Researcher: The target is a carboxypeptidase regulatory-like domain-containing protein from Bacteroidota.

Its sequence is: MRKLILLITLISLLGTVQAQKQGIQGQVFWVSGDQMPILIPEKAITPQQGIVREVYIYNAATLKDATQQDGFFSEIQTTLVAKVLSSADGSFKVKLPEGKYSVFVKEDKGLFANLYDGNGCINCITVKPRKYSWITLAVDYQAAY

The starting minibinder is: DEDEIQKILSKIPQKKGGIQFLQALEIQAQRRGGYVMALKDPKILNLLKYYAKKYGGEFKELLKEAEKNQ

This is the structural model for those sequences.
């Protein structure tokens, strides 16, 4: 009887951690062309179009944990913890435990990411308790620079 | 510091506007190789000042961090 009560309590604690309102939210958008969309701050800014893409989320990965070619990654050595499809406006939201993650956009050539933090973490974002952390994901491998 | 800027950016809610700034910053960061360099662009910095005045909150926090790195 005590062992059953202990097991039920443990399962409840694990369920509570998984049910916390925390994770990653953001927008996937397409970079169209070579111009900054800034003309006059209060009236002229048009948002870039959000797009439907699969977003792959791994435990934090550095360049040592991944194989890269031309901004596309394969063979991420850390654990894949989530896949989510963005909406028609590019928005997505996924519940995750607190921790540090690397976020990729699935493209035909592989997993796209091209920003790094000061420690080499690829498209890195931290999930804090009871909060959704925002990330903006630009798909820009065809943009002129 | 890129880590400090990323922490502030991750707190910015999309509600009540600001997505246009976040998109513009992301594009510039990819072009310049990071957020620190992107926030040195006068157009980006002026846009941030506008959002800091209009919405306050994390935009003001980001502006303070950006001004430290000038």

Modeller: All structures and outcomes here are computed, from predictions assessed at the binding interface, and none is measured.

Researcher: How does binding shift, if at all, with the binder mutation E26Q?

Modeller: It is predicted to shift sharply upward, so E26Q is carried forward. Glu26, in binder helix 2, lies against the target's Phe29 and Thr136. Gln26 keeps only the Thr136 contact, while the binder's Gln30 gains a hydrogen bond to target Asp140. A neutral amide may suit this partly hydrophobic surface, with an acid nearby, better than a negative charge does.

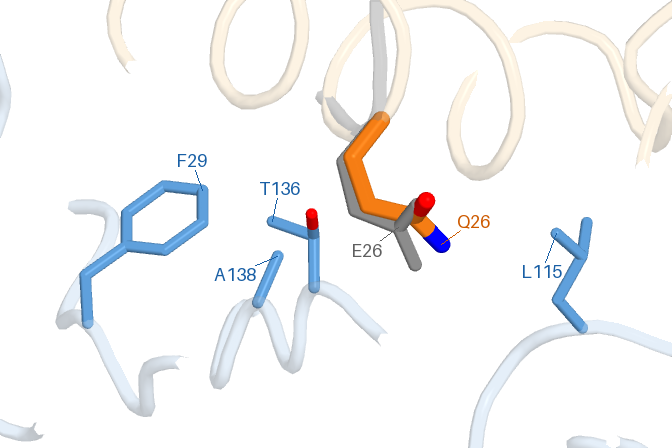
E26Q, with the old side chain in gray, the new one in orange, and target Phe29, Leu115, Thr136 and Ala138 in blue. In every panel, a dashed line is a polar contact in that particular model; only those that persist from model to model count as bonds in the text.

Researcher: Does Q30W leave affinity intact?

Modeller: No, predicted affinity drops steeply, and Gln30 stays. This helix 2 glutamine touches the target's Asn114 and Leu115, and hydrogen-bonds to Asp140 and the Ala138 backbone. Tryptophan still meets Asn114 and Asp140 but makes neither bond, which suggests that bulk cannot replace a well-placed amide here.

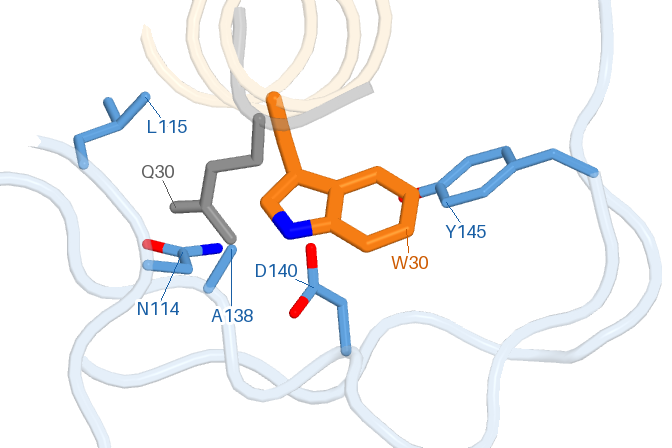
Q30W beside target Asn114, Leu115, Ala138 and Asp140.

Researcher: Does the mutant with Q14R, I27L and L47R enhance binding?

Modeller: No, it greatly reduces predicted binding and is set aside. Beforehand, binder Gln14 in helix 1 meets target Trp134, Ile27 in helix 2 meets target Phe29 and Val31, and Leu47 in helix 4 meets target Ile45. The mutant cannot be placed reliably. Charges at hydrophobic contacts could be responsible, but so could the altered branching at position 27.

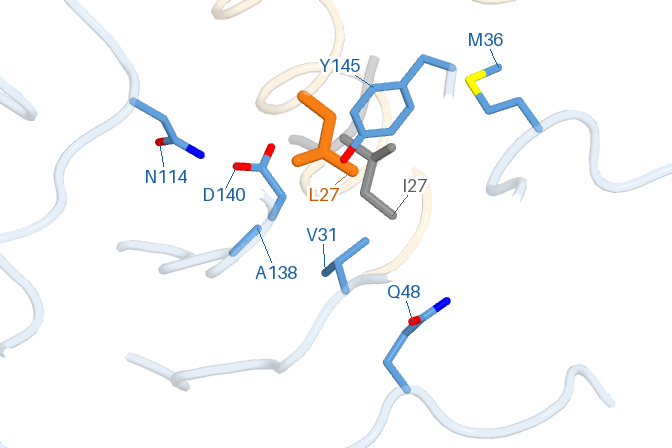
I27L among target Val31, Met36, Gln48 and Tyr145.

Researcher: Up, down or flat: binding after Q20E, Q28M and Y35E?

Modeller: Down, in the prediction, so this mutant is not kept. In binder helix 2, Glu20 retains glutamine's contacts with target Ile45 and Pro47, while residue 28 moves from target Met36 to Leu39. In helix 3, Tyr35 rests on target Leu115, which Glu35 only grazes. Losing that ring may hurt, but the whole binder also shifts, leaving the cause unclear.

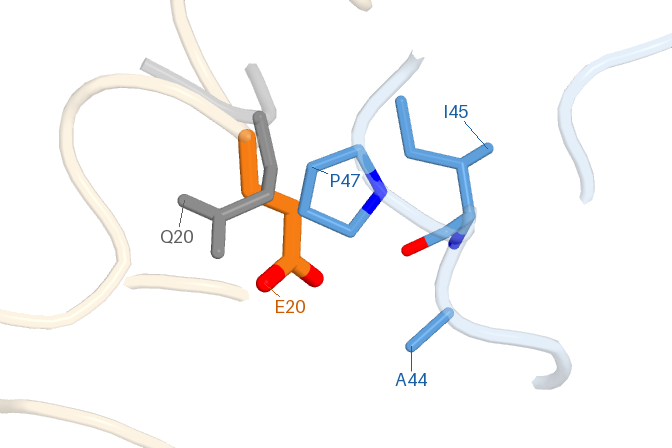
Q20E next to target Ala44, Ile45 and Pro47.

Researcher: Is the I19F version a better binder than the best design so far?

Modeller: No, it is predicted to be far poorer, and Ile19 stays. This helix 2 residue sits against the target's Gln27 and Trp134. With phenylalanine, no dependable bound arrangement emerges, perhaps because the rigid ring does not fit the space isoleucine fills.

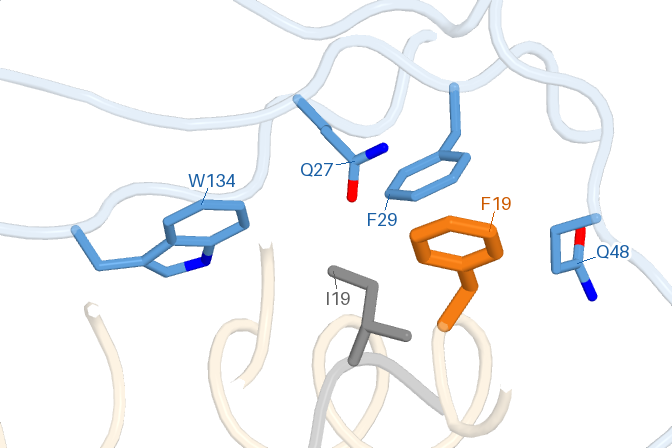
I19F near target Gln27, Phe29, Gln48 and Trp134.

Researcher: Which way, if any, does binding move with L9F, Q20E and Q28F?

Modeller: Predicted binding moves upward, and all three join E26Q in the best design so far. In binder helix 1, Leu9 hardly reaches target Trp134, whereas Phe9 rests against it. In helix 2, Phe28 extends glutamine's contact with target Met36 to Pro37 and Leu39, and Glu20 keeps target Pro47 but leaves Ile45. The binder's Gln26 also gains a hydrogen bond to the target's Thr136 backbone. The rings plausibly help by covering hydrophobic surface, though no single mutation can take the credit.

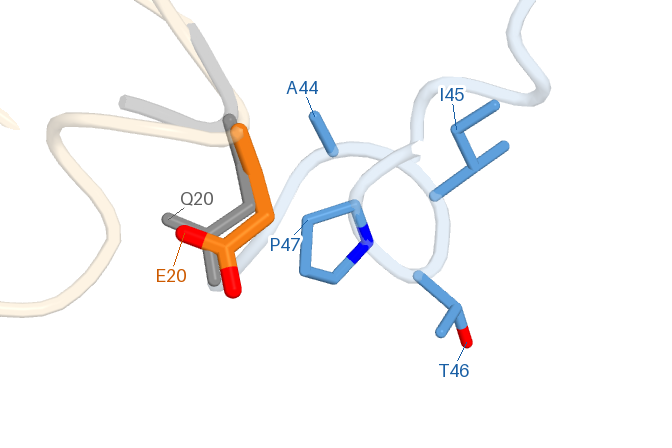
Q20E alongside target Ala44, Ile45, Thr46 and Pro47.

Researcher: Does affinity hold with S10N, I44F and K60E?

Modeller: No, computed affinity falls heavily, and the mutant is dropped. Binder Ser10 in helix 1 only brushes target Tyr132, Ile44 in helix 4 touches target Leu39, and Lys60 in helix 5 has no lasting target contact. The mutant's position is too uncertain for contacts to explain the loss.

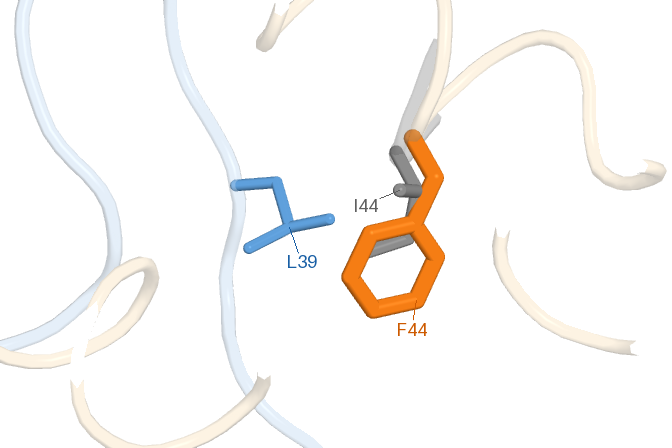
I44F by target Leu39, with the mutant overlaid on the earlier design's pose.

Researcher: Do K7E, I12L and L47F together strengthen binding?

Modeller: No, modelled binding is about the same, so they are not adopted. In binder helix 1, Glu7 removes lysine's like-charge pairing with target Lys128 and forms a salt bridge with target Lys131, while neither residue at position 12 steadily meets the target. In helix 4, Leu47 touches target Pro41, Lys43 and Ala44; Phe47 touches Leu39, Ile40, Pro41 and Ile45. The binder's Gln30 loses target Leu115, so gains and losses may cancel.

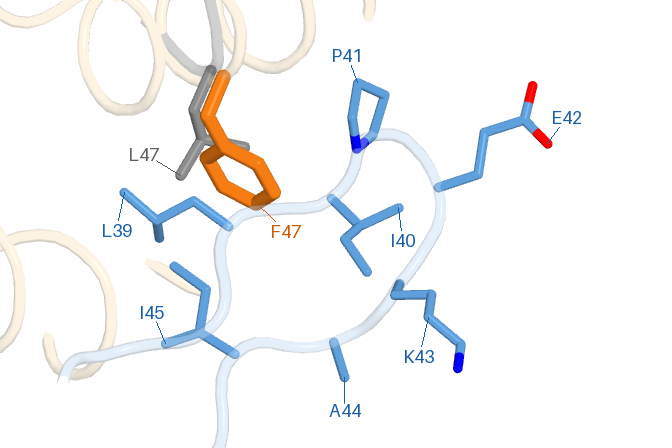
L47F along the target loop from Leu39 to Ile45.

Researcher: After L22S, F28V and R31I, is binding up, down or flat?

Modeller: Far down, by prediction, so none is kept. All three lie in binder helix 2, where Leu22 meets target Trp134, Phe28 covers target Met36, Pro37 and Leu39, and Arg31 lies against target Met36 and Tyr145. The mutant finds no reliable placement. Each replacement is smaller, so lost packing is a plausible cause, but the blame cannot be divided.

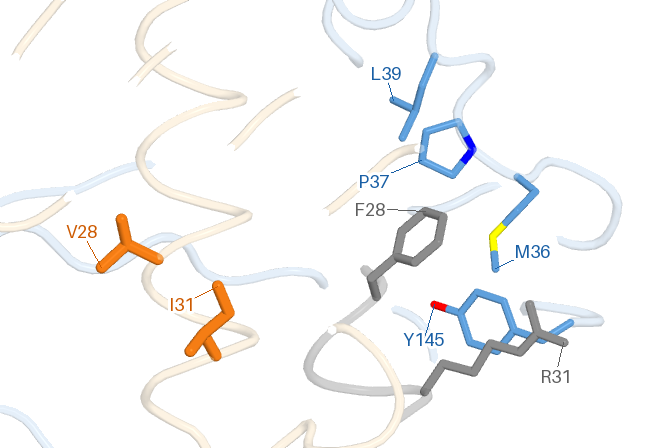
F28V and R31I near target Met36, Pro37, Leu39 and Tyr145, overlaid on the earlier design's pose.

Researcher: Does S10N alone make a better binder than the best design so far?

Modeller: No, the two are predicted to be on par, and Ser10 stays. Where this helix 1 serine skims target Tyr132, Asn10 meets target Ser133 and hydrogen-bonds to the Trp134 backbone. However, the binder's Phe9 comes off that tryptophan, possibly offsetting the gain. This points to I44F, K60E or the combination as the trouble in the earlier S10N mutant.

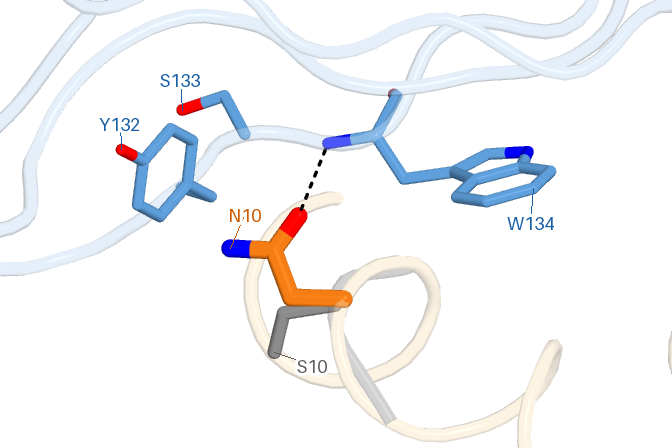
S10N beside target Tyr132, Ser133 and Trp134.

Researcher: What shift in binding, if any, comes with Q6E, K7Y and Q23R?

Modeller: A large downward one is predicted, and the mutant is discarded. In binder helix 1, Gln6 touches target Ile125 and Lys7 touches target Lys128. In helix 2, Gln23 nestles against target Phe29, Pro47 and Gln48, hydrogen-bonding to target Gln27 and the Gln48 backbone. A longer, charged arginine might disrupt that network, but the mutant's placement is uncertain, and the other two mutations may contribute.

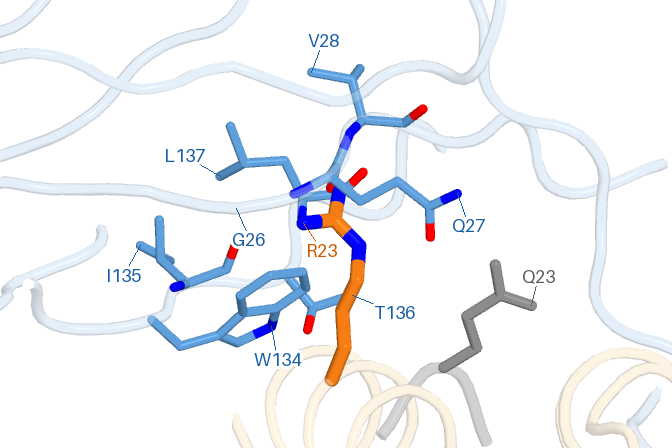
Q23R near target Gln27, Val28, Trp134 and Thr136, overlaid on the earlier design's pose.

Researcher: Does L47F by itself leave affinity intact?

Modeller: Yes, modelled affinity is about unchanged, so Leu47 stays. This helix 4 position trades target Pro41, Lys43 and Ala44 for Leu39 and Ile45. Those hydrophobic partners should suit a ring, but binder Gln26 and Gln30 lose their hydrogen bonds to the target backbone, which may cancel any benefit.

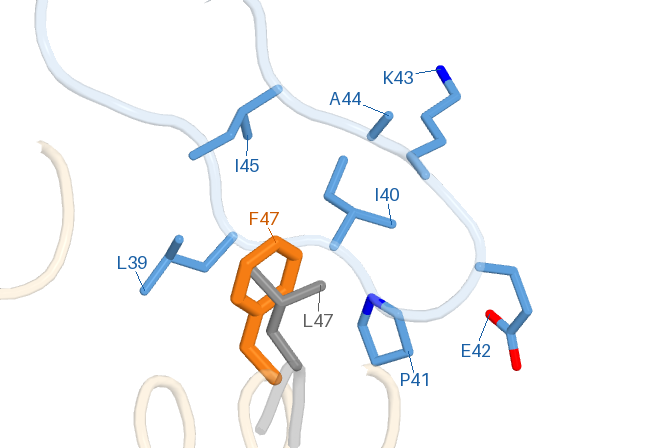
L47F with target Leu39, Pro41, Lys43, Ala44 and Ile45.

Researcher: Does the mutant with Q6F, I19R and F28E enhance binding?

Modeller: No, it is expected to bind much more weakly and is not carried forward. Binder Gln6 ordinarily meets target Ile125, Ile19 meets target Trp134, and Phe28 covers the target loop at Met36, Pro37 and Leu39. No trustworthy complex emerges. Two new charges facing hydrophobic surface are plausible culprits, as is the ring at position 6.

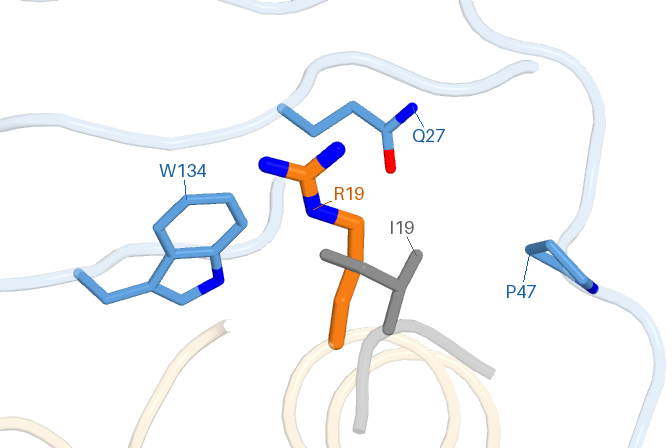
I19R near target Gln27, Pro47 and Trp134.

Researcher: Up, down or flat: binding after E20L?

Modeller: Steeply down in the prediction, so Glu20 stays. This helix 2 residue lies against target Pro47, and with leucine the binder has no well-defined position. Glutamine and glutamate both fit, hinting at a preference for a polar side chain, though the contacts do not show why.

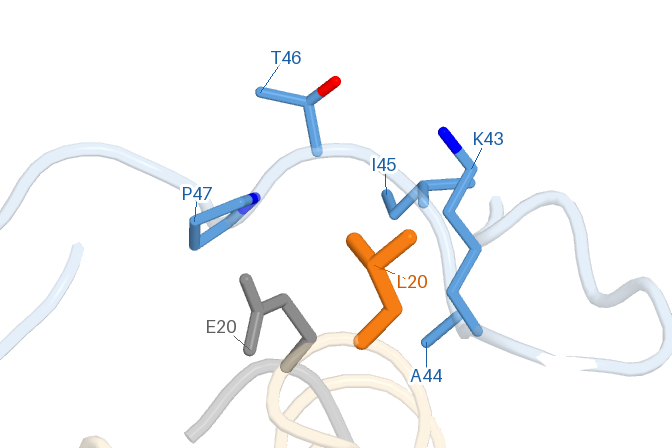
E20L along target Lys43 to Pro47, overlaid on the earlier design's pose.

Researcher: Is the mutant with only Q6F a better binder than the best design so far?

Modeller: No, it is computed to be much poorer, and Gln6 stays. Both residues reach target Ile125 from helix 1, but in the mutant, binder Ile27 and Phe28 lose target Pro37. The ring may disturb how the binder sits elsewhere on the target. Q6F could therefore account for much of the loss seen when it accompanies I19R and F28E.

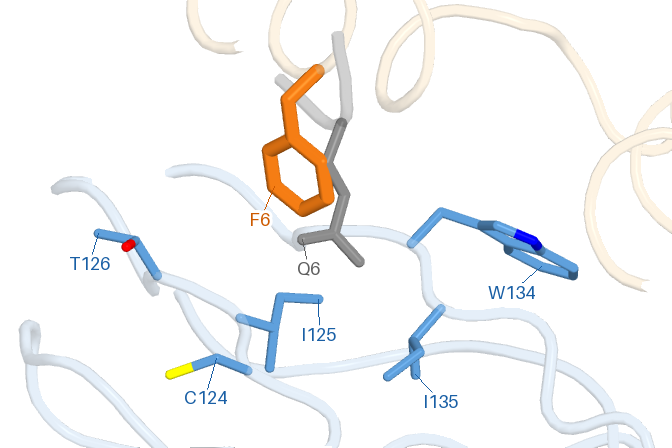
Q6F beside target Cys124, Ile125, Thr126 and Trp134.

Researcher: How does binding respond to Q6Y, A29I and R31Y?

Modeller: Predicted binding falls sharply, so these are left behind. Before the change, binder Gln6 touches target Ile125, while in helix 2 Ala29 grazes target Leu115 and Arg31 meets target Met36 and Tyr145. The mutant cannot be positioned with confidence. Another ring at position 6 is suspect given Q6F, but the other mutations are not cleared.

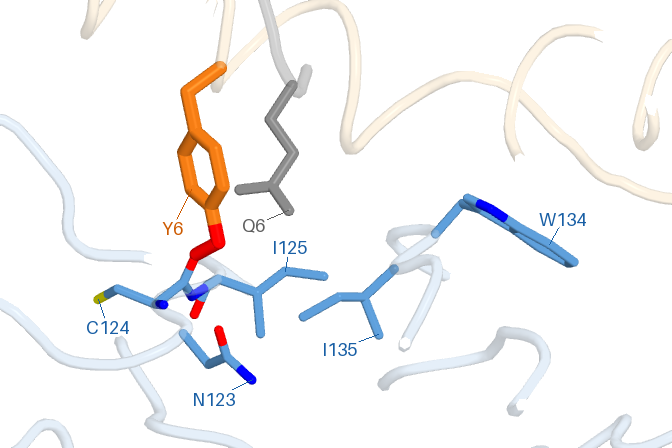
Q6Y among target Asn123, Cys124, Ile125 and Trp134.

Researcher: Is affinity preserved with L22R?

Modeller: No, predicted affinity drops greatly, and Leu22 stays. Arginine still reaches target Trp134 from helix 2, as leucine does. However, binder Phe28 loses target Pro37 and Leu39, and binder Ile44 also loses Leu39. Accommodating a long, charged side chain may loosen the hold on that loop.

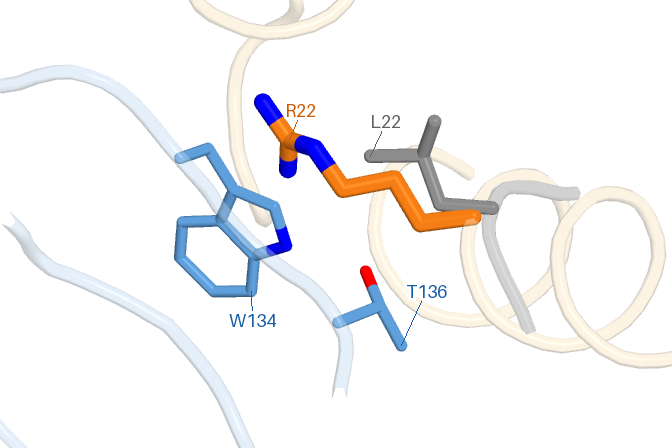
L22R next to target Trp134 and Thr136.

Researcher: Which design is best overall?

Modeller: The one carrying L9F, Q20E, E26Q and Q28F. It is predicted to bind far better than the start, with a confidently modelled interface.

Its sequence is: DEDEIQKIFSKIPQKKGGIEFLQALQIFAQRRGGYVMALKDPKILNLLKYYAKKYGGEFKELLKEAEKNQ

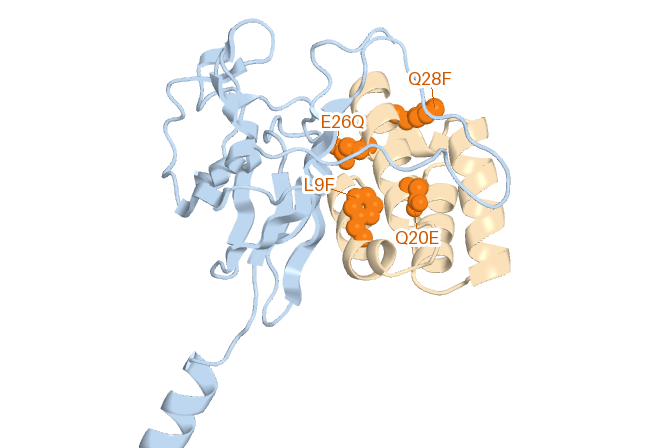
The final complex, with the target pale blue, the binder pale orange, and side chains that differ from the start as orange spheres.

Researcher: What does this target want from a binder?

Modeller: The predictions favor an interface centered on binder helix 2, with neutral amides at positions 23, 26 and 30. Binder Gln23 hydrogen-bonds to target Gln27 and the Gln48 backbone, Gln26 to the target's Thr136 backbone, and Gln30 to target Asp140 and the Ala138 backbone. Single mutations support the choices at 26 and 30.

Around these, they favor hydrophobic side chains that fit: binder Phe9, Ile19 and Leu22 on target Trp134, binder Ile27 on target Phe29 and Val31, and binder Phe28 and Ile44 on the target loop around Leu39. Binder position 20 appears to prefer a polar residue, while 10 tolerates asparagine and 47 phenylalanine without a clear gain.

They disfavor aromatic rings at binder positions 6, 19 and 30, leucine at 20, arginine at 22 and glutamate at 26. A new local contact appears to offer little when it costs packing or hydrogen bonds elsewhere.